Designing a nanobody against a mixed hydrophobic and charged surface of RimM

The chemical problem at this site on the bacterial ribosome maturation factor RimM was that exposed leucines, valine and prolines lay close to acidic and basic side chains. A binder had to cover nonpolar surface without leaving nearby polar groups short of water or partners. All structures and binding effects described here came from computation, and none was an experimental observation.

Target sequence: MQLVVGRIGRPHGVRGDVTVEVRTDDPELRFAVGTPVATDPADRGPLVVTGRRWHKGVLLLTFEGVTDRDAAEELRGTMLVIDSSEVTPSDDPDEFHDHQLIGLAVETVSGEAVGEVEDVLHHGQDLLVVRRKGQEDALIPFVRALVPEVDVEAGRLVVDPPEGLL

Starting nanobody: QVQLVESGGGLVQAGGSLRLSCTASGRTSNIILSAWFRQAPGKEREFLATVGFKSGSPYYMDSVKGRFTISRDKGKNTVYLQMDSLKPEDTAVYYCTALARGEKLEMYWGQGTQVTVSS

Folding the sequences together gives this model.
Amino acid sequence: MQLVVGRIGRPHGVRGDVTVEVRTDDPELRFAVGTPVATDPADRGPLVVTGRRWHKGVLLLTFEGVTDRDAAEELRGTMLVIDSSEVTPSDDPDEFHDHQLIGLAVETVSGEAVGEVEDVLHHGQDLLVVRRKGQEDALIPFVRALVPEVDVEAGRLVVDPPEGLL
Amino acid sequence: QVQLVESGGGLVQAGGSLRLSCTASGRTSNIILSAWFRQAPGKEREFLATVGFKSGSPYYMDSVKGRFTISRDKGKNTVYLQMDSLKPEDTAVYYCTALARGEKLEMYWGQGTQVTVSS
């Protein structure tokens, strides 16, 4: 599965720097100097990162062979991508990426089926949106007390809701 | 598409009560649930409680369970947060939200209302 980790924006300066819209939680990993990065369209890459810096909150990258403004402009709009198999587990063993959670079957600790994870919301606190058959969606805080088990390999997630939540 | 307006915030002494209101307008028939969040200065935004917009079924985080009550008046498109036994650590900007299903899911946010609890 192809995941977008960034989008190339406008050239910055005259030496081939481009702005990058970051779409990954791990820009230090995904855009490390020396890293080959696949692209969409695929024929624009792979691009090998030769420089990385933050300028006033904006990520700037340079790539091998992209050394002037004209070359940088030709990359505008290019998606920087990875295959989902390249996603390593977070250094925090309790951290999950959205694509790992969406689609998981949801059941209670007693084994009762609840529904399926439809979306993950990030508004200072992570929340699961669980689509249920014939009922309103449930909004479940993604915390260990309420979600004691996540089994991505089995395609399921276990919730322990207080009485009345569901 | 959905607009939310909070009211009812203010200054209250510890142990006191406040009732926050949140009125929805626009395409309110698409709303699935409403929720309250808060954010104290220098802290991350915190989820507090949710209520099914049609069912009225509530859920509360442990930090507010027993002290806060979320409810809704479907006829007025209004969600309430009754806050009792307030503590100084409840001081924050409180945000009303609504999760709505149109072509895709979207969460809408109010502007926030300040609650200050003095000791």

Numbering runs sequentially along each chain, without an antibody scheme. Every replacement was made in the nanobody, on the best version so far, called the working design.

1. The first design combined L33Y in CDR1, P58K in CDR2 and R101N in CDR3. L33 had rested on target L139, P58 had grazed target G164, and R101 had formed salt bridges with target E118 and D137. The set was predicted to diminish binding and was dropped. No reliable complex emerged, so the lost charge pairing was only one possible cause.

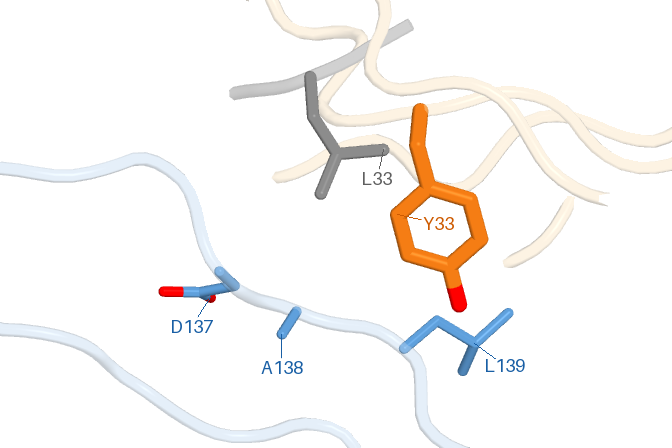
L33Y beside target D137, A138 and L139, with the old side chain gray, the new one orange and target residues blue. The close-ups each come from a single predicted structure, whose polar contacts are dashed; the text counts only contacts that most of the models share.

2. Next came I32F in CDR1 with L99F and M107E in CDR3. On the target, I32 had touched E136 and D137, L99 had met V129, and M107 had lain against L121 and H123. Together they were predicted to boost binding, and this became the working design. F32 kept the same partners, F99 reached target L121 and L139, and E107 hydrogen-bonded to target H123 while still touching L121. Broader nonpolar coverage and the new bond may have outweighed the backbone hydrogen bonds lost at target Q125 and E136, though no replacement could be credited alone.

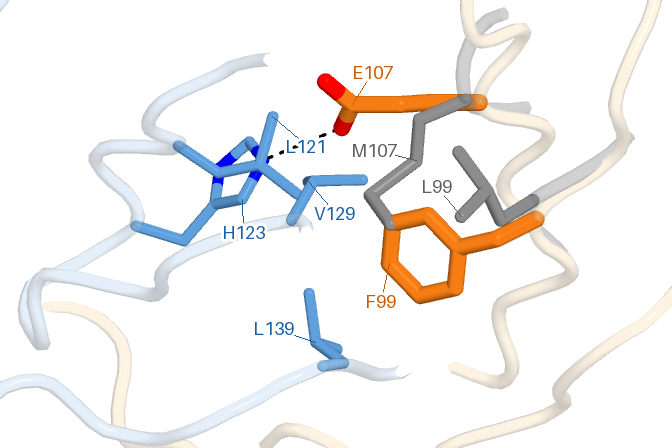
M107E and L99F with target L121, H123, V129 and L139.

3. Y59N in CDR2 was paired with L105Y in CDR3. Y59 had covered target P141, P162 and L165, while L105 had sat on target L121 and V129. Predicted binding diminished sharply, and the pair was discarded. The nanobody could not be placed with confidence. Small, polar asparagine probably suited the proline and leucine patch poorly, but either change could have contributed.

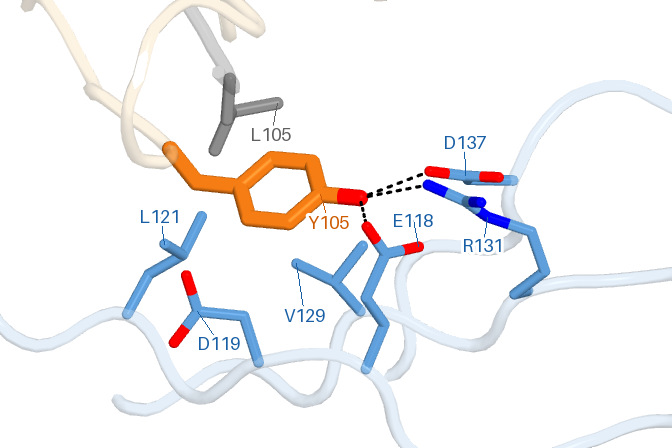
L105Y near target E118, D119, L121 and V129.

4. Y59V and R101G altered the same tyrosine, over target P141, P162 and L165, and the arginine that paired with target E118 and D137 near R131. This design was predicted to diminish binding greatly and was not kept. Its bound arrangement was uncertain, although giving up both an aromatic ring and salt bridges was a plausible cost.

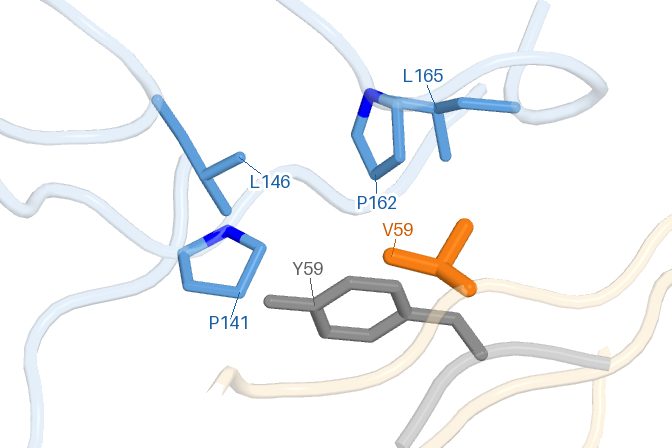
Y59V with target P141, L146, P162 and L165.

5. L105F alone replaced the leucine lying against target L121 and V129. The prediction was a large boost in binding, and F105 joined the working design. The ring kept both partners, while binder E107 lost contact with target L121. Phenylalanine probably covered these nonpolar strand residues more fully, without bringing a polar group that needed satisfying.

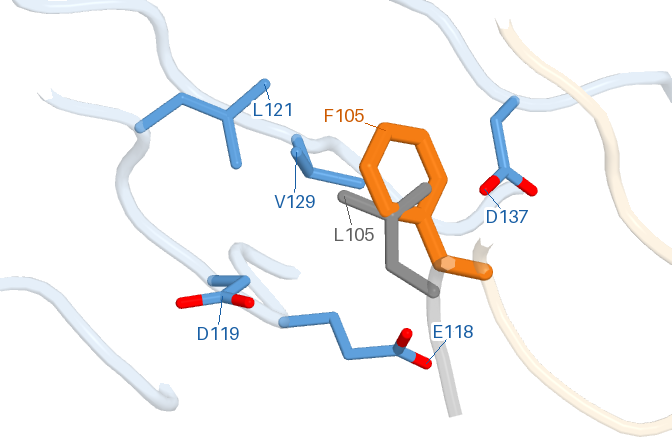
L105F among target E118, D119, L121, V129 and D137.

6. S57F changed a CDR2 serine that had only brushed target G164. It was predicted to diminish binding severely, so the serine stayed. F57 contacted target E163 and G164, and binder E44 reached target G124, but binder Y59 came away from target P141. The added bulk may have disturbed the seating of CDR2 in this particular background.

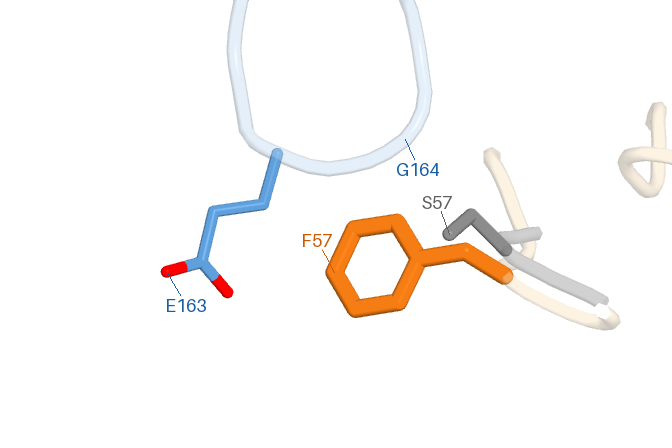
S57F beside target E163 and G164.

7. F105Y added a hydroxyl to the ring covering target L121 and V129. Computed binding diminished steeply, and phenylalanine was retained. Y105 touched the same residues, while binder K54 went from a salt bridge with target E136 to simple contact. A likely penalty was moving the hydroxyl out of water without giving it a hydrogen-bond partner.

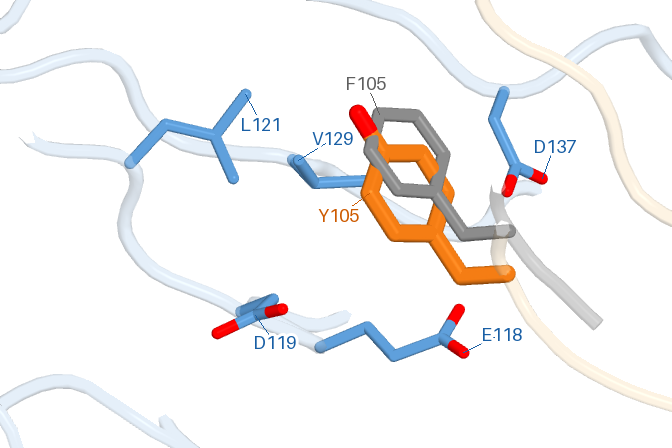
F105Y with target E118, D119, L121, V129 and D137.

8. S57G and Y59I were made together in CDR2. S57 had skimmed target G164, and Y59 had spanned target P141, L146, P162 and L165. The pair was predicted to diminish binding strongly and was set aside. G57 formed a backbone-to-backbone hydrogen bond with target G164, but I59 reached only target L165. Isoleucine seemed too short to span the patch, and glycine may also have loosened the loop.

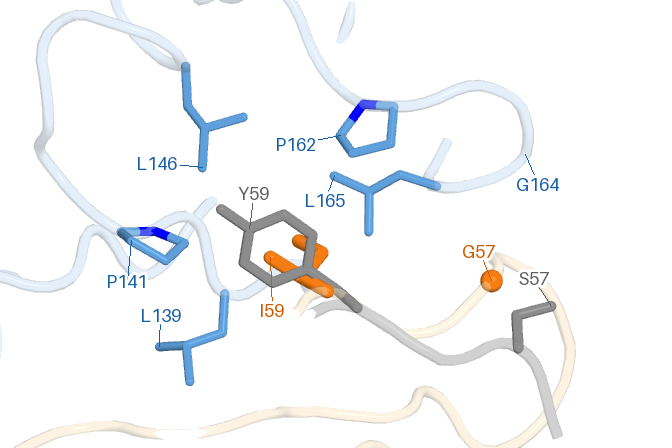
Y59I and S57G near target P141, L146, P162, G164 and L165.

9. In CDR3, F105I replaced the ring on target L121 and V129, and E107G replaced the glutamate hydrogen-bonded to target H123. Modelled binding was much diminished, leaving the working design unchanged. There was no trustworthy structure to inspect. Glycine could not supply that side-chain bond, and isoleucine offered less surface, so both may have mattered.

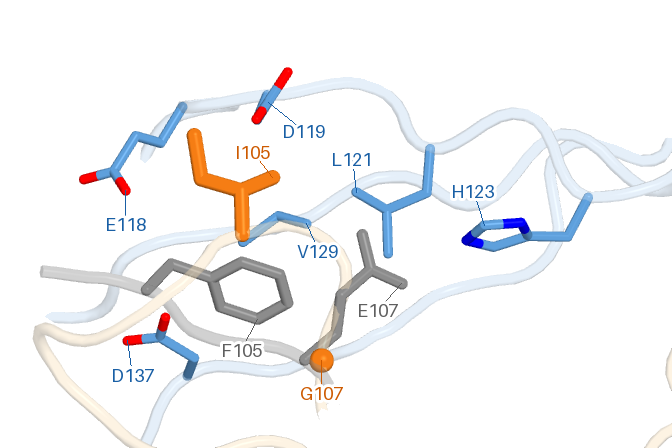
F105I and E107G overlaid on the earlier design's pose, with target L121, H123 and V129.

10. R101K exchanged one positive residue for another in CDR3. The arginine had formed salt bridges with target E118 and D137 and lain against target R131 despite their shared charge. The exchange was predicted to diminish binding substantially, and arginine stayed. K101 kept the salt bridges but lost the close packing against target R131 and D137, suggesting that the flat guanidinium group contributed shape as well as charge.

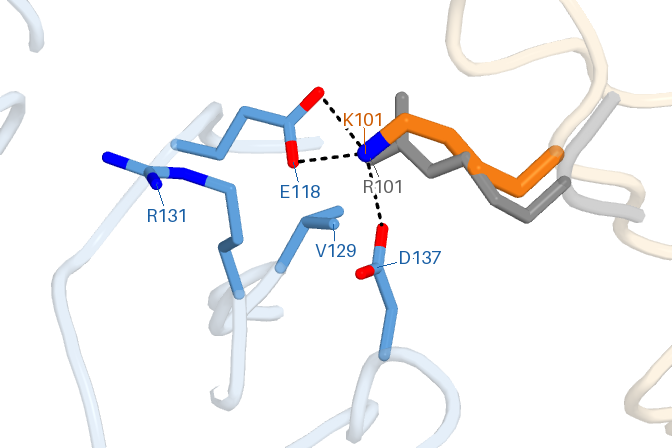
R101K with target E118, V129, R131 and D137.

11. F32W and F99R replaced rings that had contacted target E136 and D137, and target L121 and L139, respectively. Binding was expected to diminish greatly, and neither was adopted. No dependable binding geometry was found. Placing arginine's charge against leucines was a plausible penalty, though the larger tryptophan might also have fitted poorly.

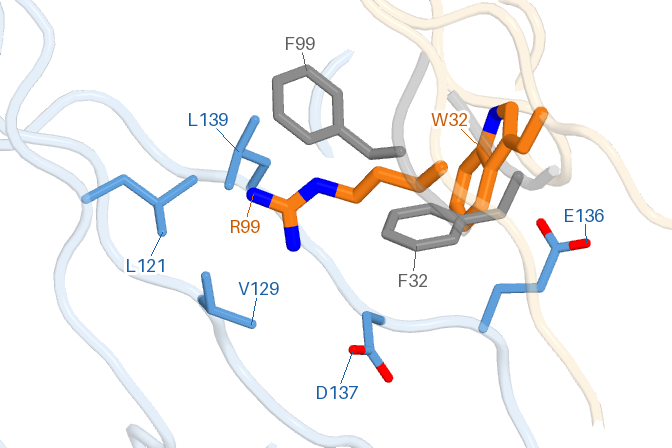
F99R and F32W overlaid on the earlier design's pose, with target L121, E136, D137 and L139.

12. F32I, F105L and E107M restored starting residues. On the target, F32 had touched E136 and D137, F105 had covered L121 and V129, and E107 had bonded to H123. The reversal was predicted to diminish binding heavily and was rejected. I32 held only target D137, L105 held only target V129, and M107 met target H123 without a hydrogen bond. This agreed with design 5 on position 105, but did not isolate the other replacements.

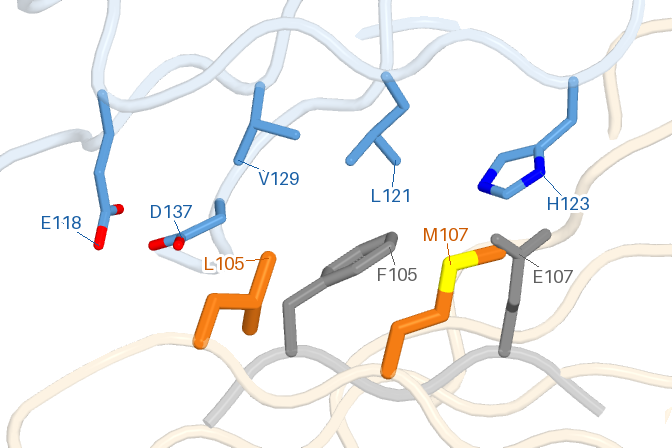
F105L and E107M beside target L121, H123 and V129.

13. S34M in CDR1 and G52K in CDR2 changed residues that had made no consistent contact with the target. They were predicted to boost binding, and both entered the working design. K52 lay against target L166 and hydrogen-bonded to its backbone, despite sitting near the positive target R132. M34 still had no regular target partner. The lysine's reach offered one explanation, but an indirect effect of methionine could not be excluded.

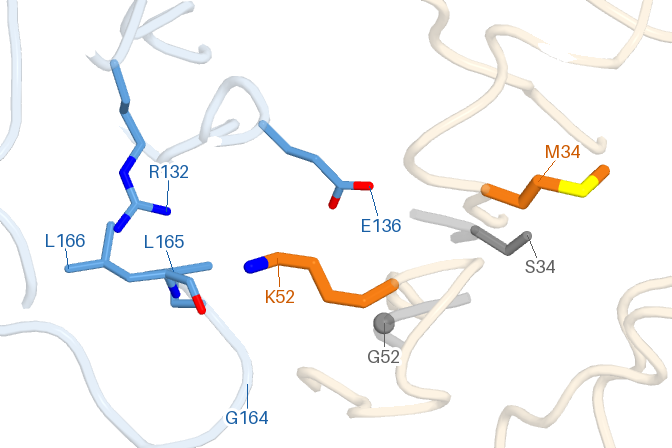
G52K and S34M with target R132, E136, G164, L165 and L166.

14. N30S and L33V in CDR1 were combined with S57F. N30 had lacked a steady partner, L33 had touched target L139, and S57 had grazed target G164. Predicted binding was essentially unchanged, so the set was not carried forward. S30 remained unengaged, V33 kept target L139, and F57 lay along target P162 through L165. Among other shifts, binder K52 gained a salt bridge to target E136, binder Y59 gained target L146, and binder F37 lost target L127. Compared with design 6, this suggested that the cost of F57 depended on the surrounding sequence.

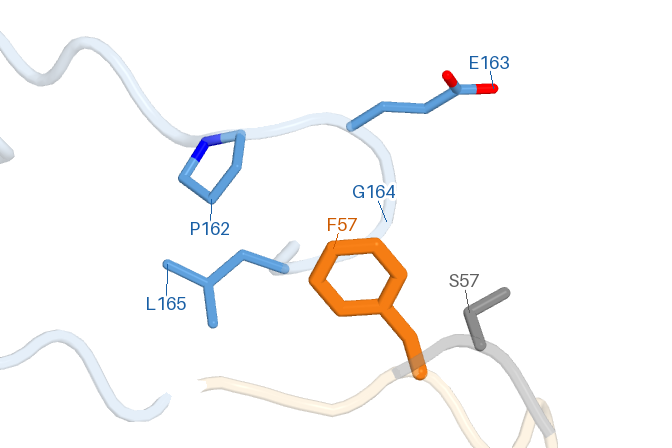
S57F along target P162, E163, G164 and L165.

15. L33V was then made alone, shortening the side chain that rested on target L139. It left computed binding about level, and leucine was retained. V33 still reached that residue, which probably explained the tolerance. Binder K52 moved from target L166 and R132 to a salt bridge with target E136 and a hydrogen bond to the D137 backbone, hinting that it had alternative placements of similar value.

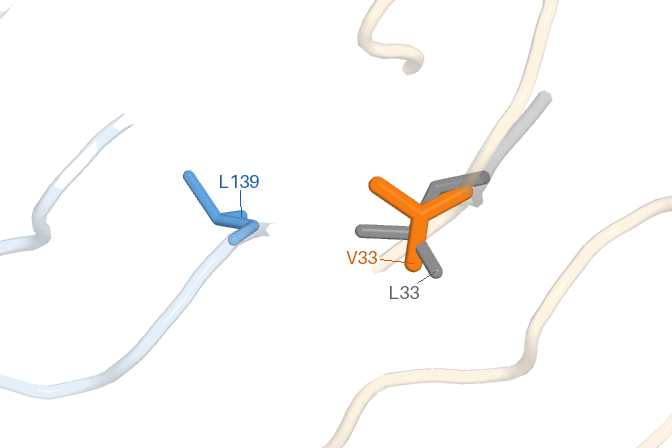
L33V beside target L139.

16. F32Y accompanied Y59V. F32 had lain against target E136 and D137, and Y59 against target P141, P162 and L165. The combination was predicted to diminish binding sharply and was abandoned. Y32 kept its partners, whereas V59 touched target G164 and L165 but neither proline, and binder F37 lost target H123. Uncovering the prolines fitted the other results at position 59, although the new hydroxyl at 32 could have contributed.

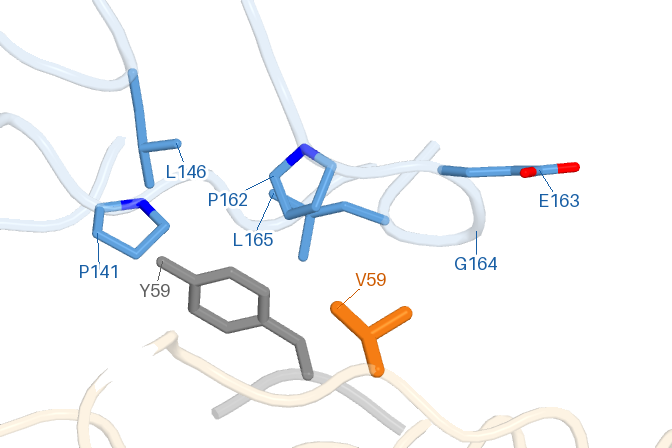
Y59V near target P141, P162, G164 and L165.

17. K54R replaced the CDR2 lysine that had formed a salt bridge with target E136. The prediction showed no appreciable change in binding, and lysine stayed. R54 made only glancing contact with that glutamate, so the salt bridge may have contributed little in this background.

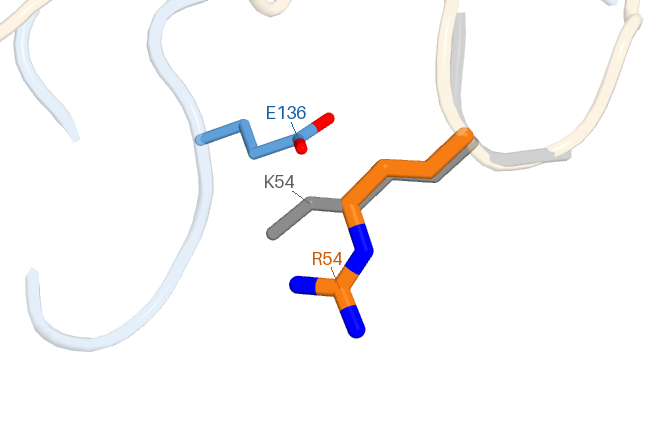
K54R beside target E136.

The best overall was design 13, which carried I32F, S34M, G52K, L99F, L105F and M107E. Together these were predicted to boost binding greatly over the starting nanobody, and the interface was modelled with confidence.

Final nanobody: QVQLVESGGGLVQAGGSLRLSCTASGRTSNIFLMAWFRQAPGKEREFLATVKFKSGSPYYMDSVKGRFTISRDKGKNTVYLQMDSLKPEDTAVYYCTAFARGEKFEEYWGQGTQVTVSS

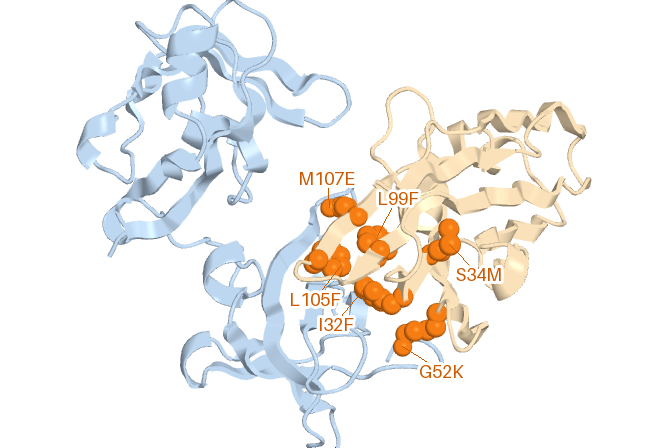
The whole final complex, with the target pale blue, the binder pale orange and side chains that differ from the start as orange spheres.

The predictions favored aromatic cover over the target's nonpolar patches. The clearest case was binder F105 on target L121 and V129, where both leucine and tyrosine fared far worse. Binder F99 on target L121 and L139, F32 against target E136 and D137, and Y59 across target P141, P162 and L165 followed the same pattern, though they were only ever changed alongside other residues. The binder's framework added F37, R45, F47, M61 and W109 around target H123, L127 and P141, and none of these was varied.

At the polar edges, the predictions favored arginine at binder position 101 for target E118 and D137. They also favored, as parts of combined changes, glutamate at 107 for target H123 and lysine at 52, accompanied by methionine at 34. Valine at 33 and arginine at 54 were tolerated. The binder changes to avoid were a hydroxyl on the ring at 105 and lysine at 101, and probably also smaller side chains at 59 or a charge at 99. Phenylalanine at 57 added contacts, but no design containing it was predicted to boost binding.